Target, phosphoserine phosphatase 1 from Bacillota: MIINLIRHGKTKGNSQKRYIGRTDEPLCEAGISELNNICYPPCDVLAVSPMKRCIMTADIIYPHMEMIICPELTEIDFGSFEGKNYIELSGNADYQKWIDSGGTLPFPGGEDLTSFKNRSIDGFMKLYSELPKNCKLSLIVHGGTIMSLMEHFSFPASSYYDNQCGNGHGFIVDFDGKNMRRTGEI

Starting binder, a 67-residue minibinder: MKTRKEQKEQFLFLLKVYKSTGDDFDEFGLTEDEALDMVDELLDEGDDSNPIDIFAVFIDRVKKKKQ

Backbone model:
Amino acid sequence: MIINLIRHGKTKGNSQKRYIGRTDEPLCEAGISELNNICYPPCDVLAVSPMKRCIMTADIIYPHMEMIICPELTEIDFGSFEGKNYIELSGNADYQKWIDSGGTLPFPGGEDLTSFKNRSIDGFMKLYSELPKNCKLSLIVHGGTIMSLMEHFSFPASSYYDNQCGNGHGFIVDFDGKNMRRTGEI
Amino acid sequence: MKTRKEQKEQFLFLLKVYKSTGDDFDEFGLTEDEALDMVDELLDEGDDSNPIDIFAVFIDRVKKKKQ
């Protein structure tokens, strides 16, 4: 199966380098404009995270296509860091502890990284199992979601942050049910 | 009190997180070693070893240089 892994377009919080997980922001004007400047591959099936920013991105990129909503593919909940940037979090003791851990501690009042990765993998595999294996899928999700899937499925193996992409960008992969082989960029 | 090595490790982690929160930032045009050399200079200039504050100064300098 050919899969287009697409990170949603830019929101106001993204433009300010804020942690935007469960915060349900729409795309900003610049984010909408940037999507119109990117060439997106065609797809047979369109699946999205239920977050407003993902639905809006899908409507712009693939107008008039029906969307499969994937509730398990939402972004990580950053808890008490939601809506804040690294400048505003400077001097915050919990943020310093999180930095000291190398990002391994749970977000206070938020989601732990292992639970996030597992639900992302499970949600993706549920979607995959319901689709024709020779279709082209476009999956419009979040930065953390893409990094989790690529870390788990990538062949050759890659680490979490090796799979970063900008808003509205992403990867083209060939998925065989076990391995994601990266074949292009979006 | 953090060692200089620990401060640099936290700086590199902050840089990865920064790359993940926004849409673009490869355009600094710096290798990891060049970024760490700038961090050494910033740590030599300041008496505060808070890695988040050093990171903020680093980002400001590289954005101004890119202009």
């Amino acid at each position: 199966m050919i899969i287009n892994l697409i990170r949603h377009g830019k929101t106001k919080g993204n433009s300010q380098k804020r942690y935007i997980g469960r915060t349900d922001e729409p795309l900003c004007e610049a984010g909408i404009s940037e999507l119109n400047n990117i060439c997106y591959p065609p797809c047979d099936v369109l699946a999205v995270s239920p977050m407003k920013r993902c639905i809006m991105t899908a409507d712009i990129i693939y107008p008039h296509m029906e969307m499969i909503i994937c509730p398990e593919l939402t972004e990580i909940d950053f808890g008490s860091f939601e809506g804040k940037n690294y400048i505003e979090l400077s001097g915050n003791a919990d943020y310093q502890k999180w930095i000291d851990s190398g990002g391994t501690l749970p977000f206070p009042g938020g989601e732990d990284l292992t639970s996030f990765k597992n639900r992302s993998i499970d949600g993706f595999m549920k979607l995959y199992s319901e689709l024709p294996k020779n279709c082209k899928l476009s999956l419009i999700v979040h930065g953390g979601t893409i990094m989790s899937l690529m870390e788990h499925f990538s062949f050759p193996a890659s680490s979490y942050y090796d799979n970063q992409c900008g808003n509205g960008h992403g990867f083209i992969v060939d998925f065989d049910g076990k391995n994601m082989r990266r074949t292009g960029e979006i | 009190m953090k060692t200089r090595k620990e401060q640099k490790e936290q700086f590199l982690f902050l840089l990865k997180v920064y790359k993940s929160t926004g849409d673009d930032f490869d355009e600094f045009g710096l290798t990891e070693d060049e970024a760490l050399d700038m961090v050494d200079e910033l740590l030599d200039e300041g008496d505060d070893s808070n890695p988040i504050d050093i990171f903020a100064v680093f980002i400001d300098r590289v954005k101004k240089k890119k202009q």

The binder's first helix lies across a partly aromatic surface formed by the target's Tyr19, Trp98, Ile99 and Tyr161, and ends near the target's Arg7, Lys10, Lys17 and Gln164. Its third helix meets the target's Tyr86, Ser90 and Tyr95. All structures and binding effects here come from computation, and none has been measured in a laboratory.

## Candidate 1

The starting design is the first incumbent, and the edits to it are phenylalanine 13 to methionine and phenylalanine 55 to alanine. In the first helix, Phe13 rests against the target's Trp98, Ile99, Gly102, Gly103 and Tyr161; in the third, Phe55 meets the target's Tyr86.

Predicted binding is much weaker, and no reliable pose emerges. Removing two rings probably costs too much packing, though their shares cannot be separated.

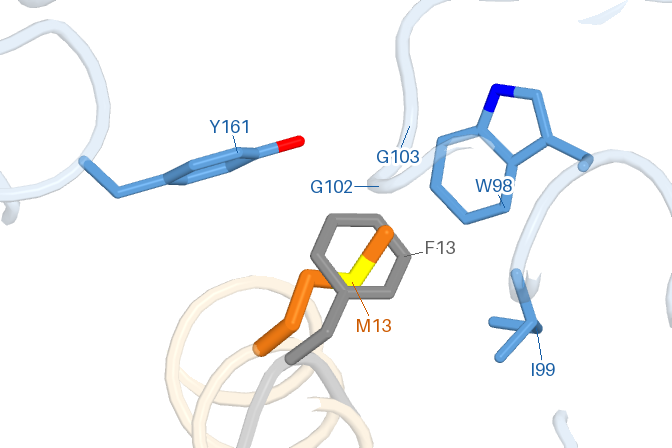
Phenylalanine 13 to methionine beside the target's Trp98, Ile99 and Tyr161, with the old side chain gray, the new one orange and target residues blue. Each close-up shows one of several predicted models, with close polar atoms joined by dashes; the discussion ignores those that don't recur across predictions.

## Candidate 2

This candidate changes glutamine 10 to aspartate and isoleucine 52 to proline. Gln10 touches the target's Ile99 and hydrogen-bonds to its Asp100, while Ile52 contacts its Tyr86, Ser90 and Tyr95.

The calculation favors the pair, and both edits are kept. Asp10 hydrogen-bonds to the target's Gln96, though it sits near the like charge of Asp100. Pro52 lies against the target's Ser90, Tyr95 and Ile99. Proline often suits the start of a helix and may steady this one, but either edit could supply the gain.

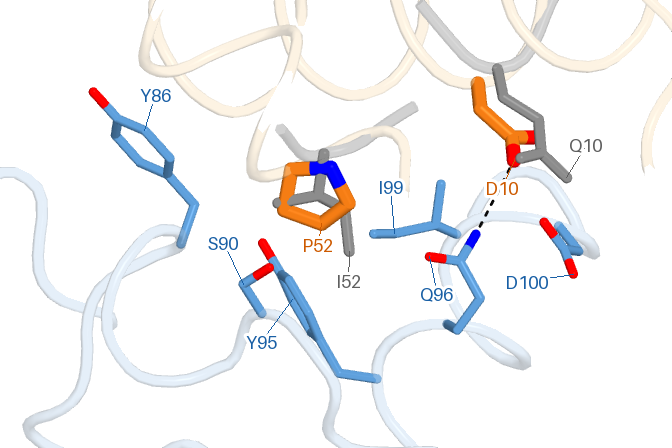
Glutamine 10 to aspartate and isoleucine 52 to proline, with the target's Tyr86, Ser90, Tyr95, Gln96, Ile99 and Asp100.

## Candidate 3

The edits are phenylalanine 13 to leucine, at the patch around the target's Trp98, and phenylalanine 55 to tyrosine, beside its Tyr86.

A large predicted loss follows, with no dependable pose. Leucine may fail to cover the surface that a flat ring spans, or the added hydroxyl at 55 may fit poorly.

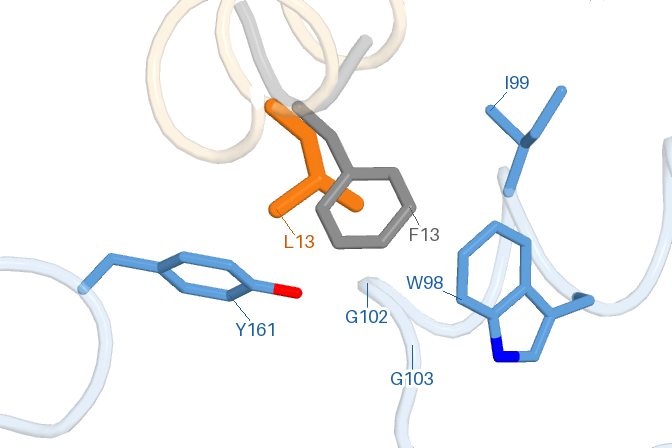
Phenylalanine 13 to leucine, overlaid on the incumbent's pose near the target's Trp98, Ile99 and Tyr161.

## Candidate 4

A single edit, phenylalanine 55 to leucine, replaces the ring that contacts the target's Tyr86.

Predicted affinity is higher, and this becomes the incumbent. Leu55 keeps the contact, and the binder's Pro52 now reaches Tyr86 too. A smaller hydrophobic side chain seems to let the helix settle better. Since position 55 needs no ring, suspicion for the earlier losses leans toward position 13.

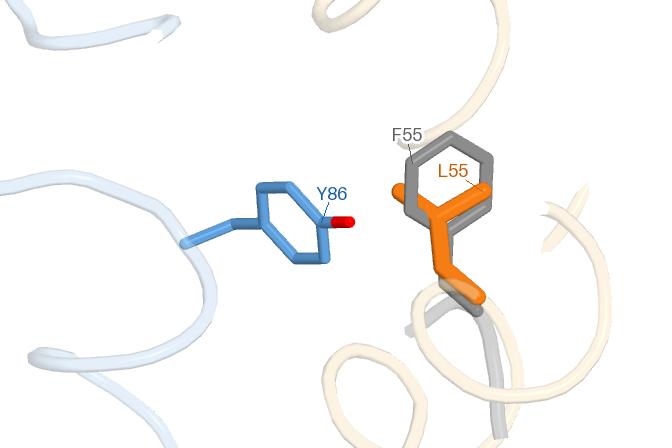
Phenylalanine 55 to leucine next to the target's Tyr86.

## Candidate 5

Here the edit is leucine 14 to methionine, at a first-helix position touching the target's Ile99.

Predicted binding is weaker, so Leu14 stays. Met14 reaches the target's Tyr86 and Tyr95 as well as Ile99, so the contacts alone do not explain the loss. Ordering a more flexible side chain may cost more than the extra reach returns.

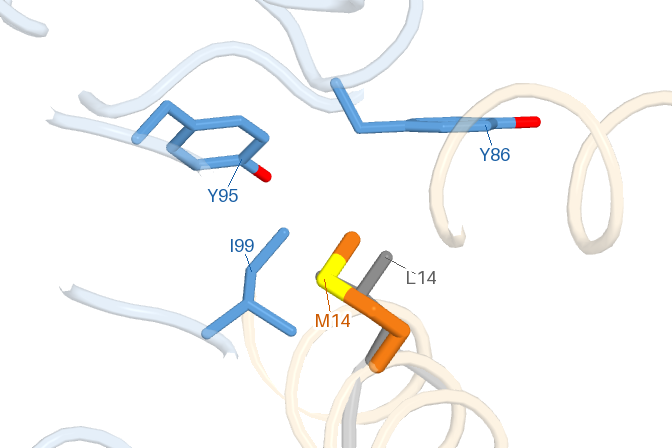
Leucine 14 to methionine among the target's Tyr86, Tyr95 and Ile99.

## Candidate 6

Near the end of the first helix, the edit is serine 20 to proline. Ser20 hydrogen-bonds to the target's Gln164 and, through its backbone, to Arg7.

The calculation strongly disfavors it and finds no trustworthy pose. Proline has neither a hydroxyl nor a backbone NH, and it probably distorts the turn facing Arg7.

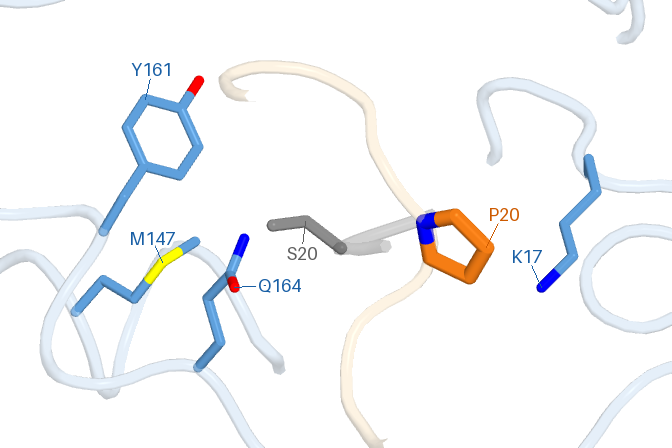
Serine 20 to proline, placed on the incumbent's pose with the target's Lys17, Met147, Tyr161 and Gln164.

## Candidate 7

Two edits come together, lysine 16 to valine and aspartate 23 to serine. Lys16 lies along the target's Tyr161 and makes a backbone hydrogen bond to its Gln164. Asp23, in the following loop, forms a salt bridge with the target's Lys10 and sits near its Glu34 and Gly166.

Predicted affinity is far lower. Val16 still meets Tyr161 but loses the hydrogen bond, and Ser23 only grazes the target's Lys17. The lost salt bridge and valine's poor fit to helices are both plausible causes.

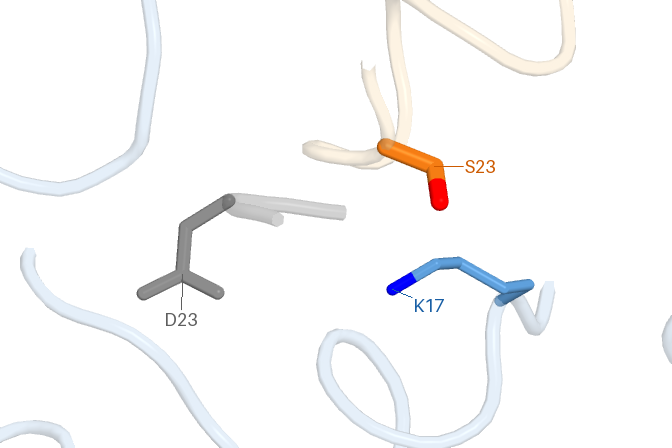
Aspartate 23 to serine near the target's Lys17, with the incumbent overlaid on the new pose.

## Candidate 8

The edits are threonine 21 to leucine and phenylalanine 25 to proline. Thr21 closes the first helix, touching the target's Lys17 and Tyr19 and bonding through its backbone to Asn14. Phe25, in the loop, only brushes the target's Gln164.

The result is a predicted gain, and both carry forward. Leu21 adds contact with the target's Arg18 and a backbone hydrogen bond to Arg7, while Pro25 sits against its Gln164 and Cys165. The binder's Ser20 trades its hydrogen bond to Gln164 for packing. Fuller burial at 21 and a stiffer loop could each contribute.

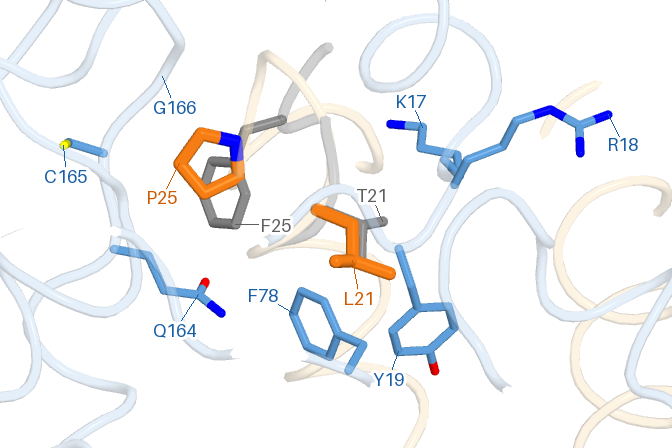
Threonine 21 to leucine and phenylalanine 25 to proline, with the target's Lys17, Arg18, Tyr19, Phe78, Gln164 and Cys165.

## Candidate 9

This candidate changes lysine 16 to arginine and isoleucine 59 to valine. Lys16 contacts the target's Tyr161 and Gln164; Ile59, in the third helix, contacts its Tyr86.

Predicted binding is stronger, giving a new incumbent. Arg16 keeps lysine's contacts, and Val59 hardly reaches Tyr86. Elsewhere, the binder's Leu21 meets the target's Phe78, and Asp23 gains a salt bridge to the target's Lys17 and a backbone hydrogen bond to Asn167. The benefit may come from a small reseating of the binder, attributable to neither edit alone.

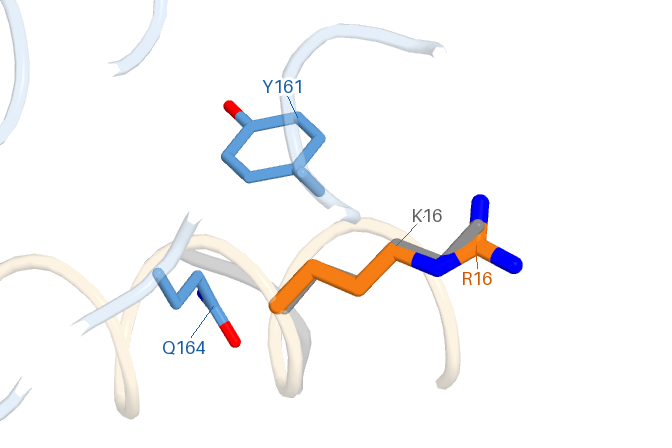
Lysine 16 to arginine beside the target's Tyr161 and Gln164.

## Candidate 10

The edits are arginine 16 to leucine, beside the target's Tyr161, and leucine 21 to tyrosine, where the leucine nestles among its Lys17, Tyr19 and Phe78.

Predicted affinity drops sharply. Leu16 preserves arginine's contacts. Tyr21 meets the target's Phe78 and Met147 but gives up Lys17, Tyr19 and the bond to Asn14, and the binder's Ser20 loses its bond to Arg7. This suggests the ring is too bulky, though losing the charge at 16 may also matter.

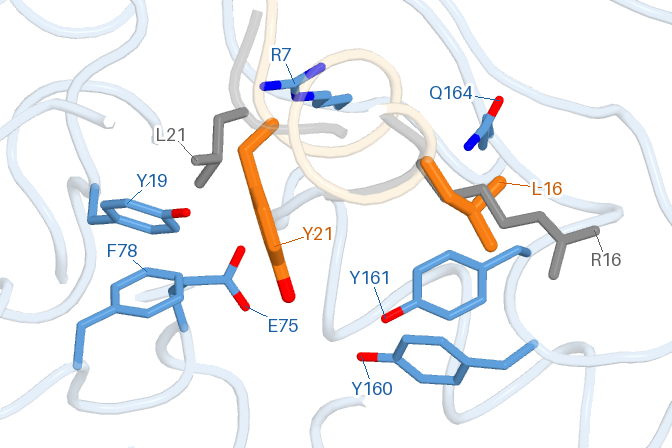
Leucine 21 to tyrosine and arginine 16 to leucine, with the target's Arg7, Tyr19, Phe78, Tyr161 and Gln164.

## Candidate 11

Here the edits are glycine 22 to tyrosine and proline 52 to tyrosine. Gly22 begins the loop with a backbone hydrogen bond to the target's Arg7, and Pro52 touches its Tyr86, Ser90, Tyr95 and Ile99.

The pair is heavily disfavored by the calculation. Tyr22 contacts the target's Lys17 but loses Arg7; Tyr52 hydrogen-bonds to its Gln96 but leaves Tyr86. Backbone bonds from the binder's Arg16 and Leu21 also disappear. Glycine may allow a turn that tyrosine cannot, or the added bulk may displace the binder.

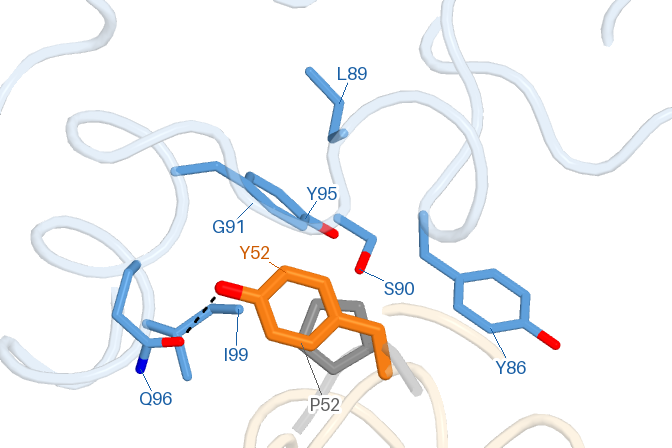
Proline 52 to tyrosine among the target's Tyr86, Ser90, Tyr95, Gln96 and Ile99.

## Candidate 12

The edits are lysine 19 to aspartate and leucine 21 to alanine. Lys19 just skims the target's Gln164, while Leu21 occupies the space by its Tyr19 and Phe78.

Predicted binding is far weaker. Asp19 stays peripheral, but Ala21 loses both aromatic contacts and the bond to the target's Asn14. An underfilled pocket is the likelier cause, with the charge reversal a possible contributor.

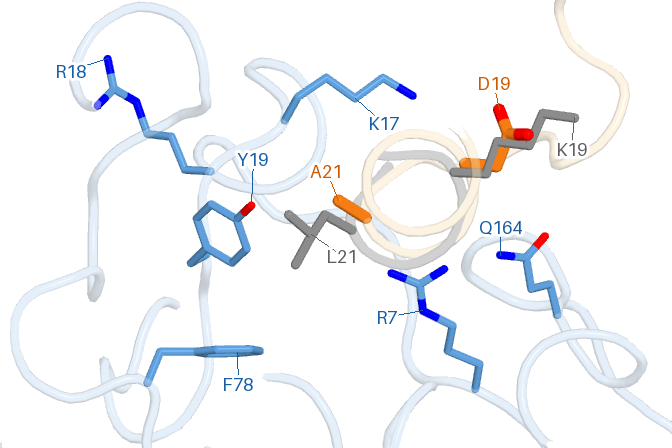
Leucine 21 to alanine and lysine 19 to aspartate, with the target's Arg7, Lys17, Tyr19, Phe78 and Gln164.

## Candidate 13

In the third helix, the edits are aspartate 53 to glutamine and alanine 56 to methionine. Asp53 hydrogen-bonds to the target's Ser90, and Ala56 scarcely meets its Tyr86.

Predicted affinity is essentially unchanged, and the incumbent stands. Gln53 loses the hydrogen bond, while Met56 gains packing against the target's Tyr86 and Ile87. The effects may cancel, or both may be small.

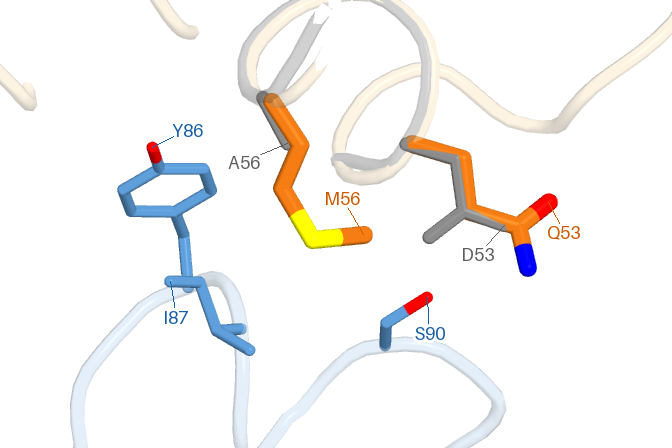
Alanine 56 to methionine and aspartate 53 to glutamine near the target's Tyr86, Ile87 and Ser90.

## Candidate 14

This candidate changes leucine 21 to isoleucine and glycine 22 to glutamine. Both original residues bond through their backbones to the target's Arg7, and Leu21 also fills the pocket by its Phe78.

The predicted loss is large, and the pose becomes uncertain. Branching close to the backbone at 21, or any side chain at 22, could upset this turn.

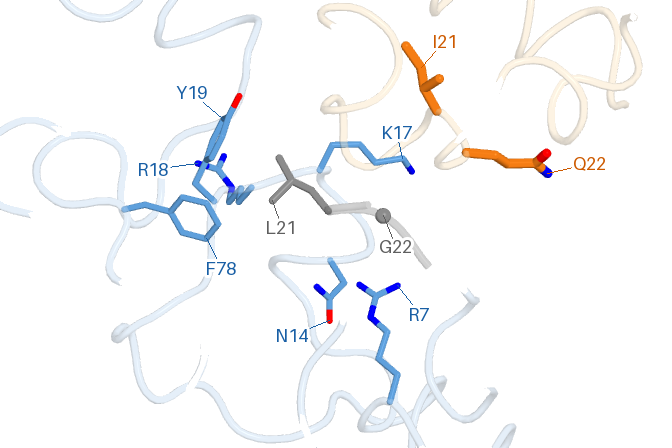
Leucine 21 to isoleucine and glycine 22 to glutamine, set on the incumbent's pose by the target's Arg7, Asn14, Tyr19 and Phe78.

## Candidate 15

The edits are phenylalanine 13 to alanine and serine 20 to glutamate. Phe13 covers the target's Trp98, Ile99, Gly102 and Gly103, while Ser20 touches its Met147 and bonds to Arg7.

The calculation strongly disfavors the combination. Ala13 retains only Gly102, and Glu20 approaches the like-charged Glu75 of the target. The binder's Leu21 also loses contact with Arg7 and Phe78. Lost packing and charge repulsion probably both contribute.

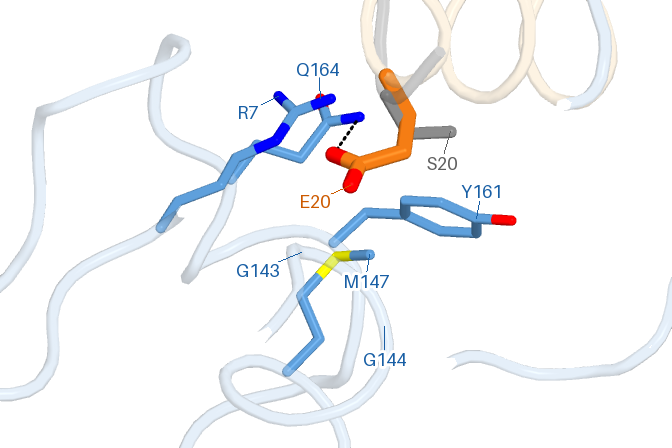
Serine 20 to glutamate among the target's Arg7, Met147, Tyr161 and Gln164.

## What the target wants

Candidate 9 is the best design overall, with a confidently modelled interface and far stronger predicted binding than the start. It carries Asp10, Arg16, Leu21, Pro25, Pro52, Leu55 and Val59.

Its sequence: MKTRKEQKEDFLFLLRVYKSLGDDPDEFGLTEDEALDMVDELLDEGDDSNPPDILAVFVDRVKKKKQ

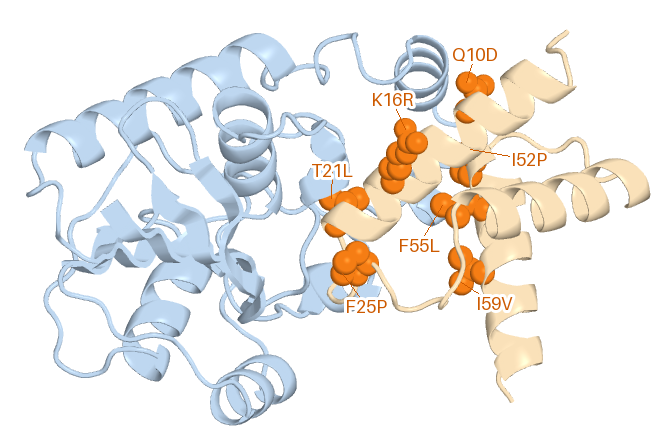
The whole final complex, with the target pale blue, the binder pale orange and side chains that differ from the start as orange spheres.

Along the binder's first helix, the predictions favor Phe13 over the target's Trp98 and Ile99, leucine rather than methionine at 14, and a long basic residue at 16 along the target's Tyr161. At the helix end, they favor a small Ser20, Leu21 against the target's Tyr19 and Phe78, and Gly22, all offering backbone bonds to the target's Arg7. In the loop, an acidic residue at 23 pairs with the target's Lys10 and Lys17, and a compact Pro25 fits by its Gln164. On the third helix, modest nonpolar side chains, Pro52 and Leu55, suit the surface around the target's Tyr86, while positions 53 and 56 appear more tolerant.

The calculations argue against proline at 20 and, more tentatively, against removing the ring at 13, putting an acid at 20, resizing Leu21, replacing Gly22 or neutralizing Asp23. Those tentative cautions rest on paired edits, as do most of the preferences; only the results at 14, for proline at 20 and for leucine at 55 come from single edits.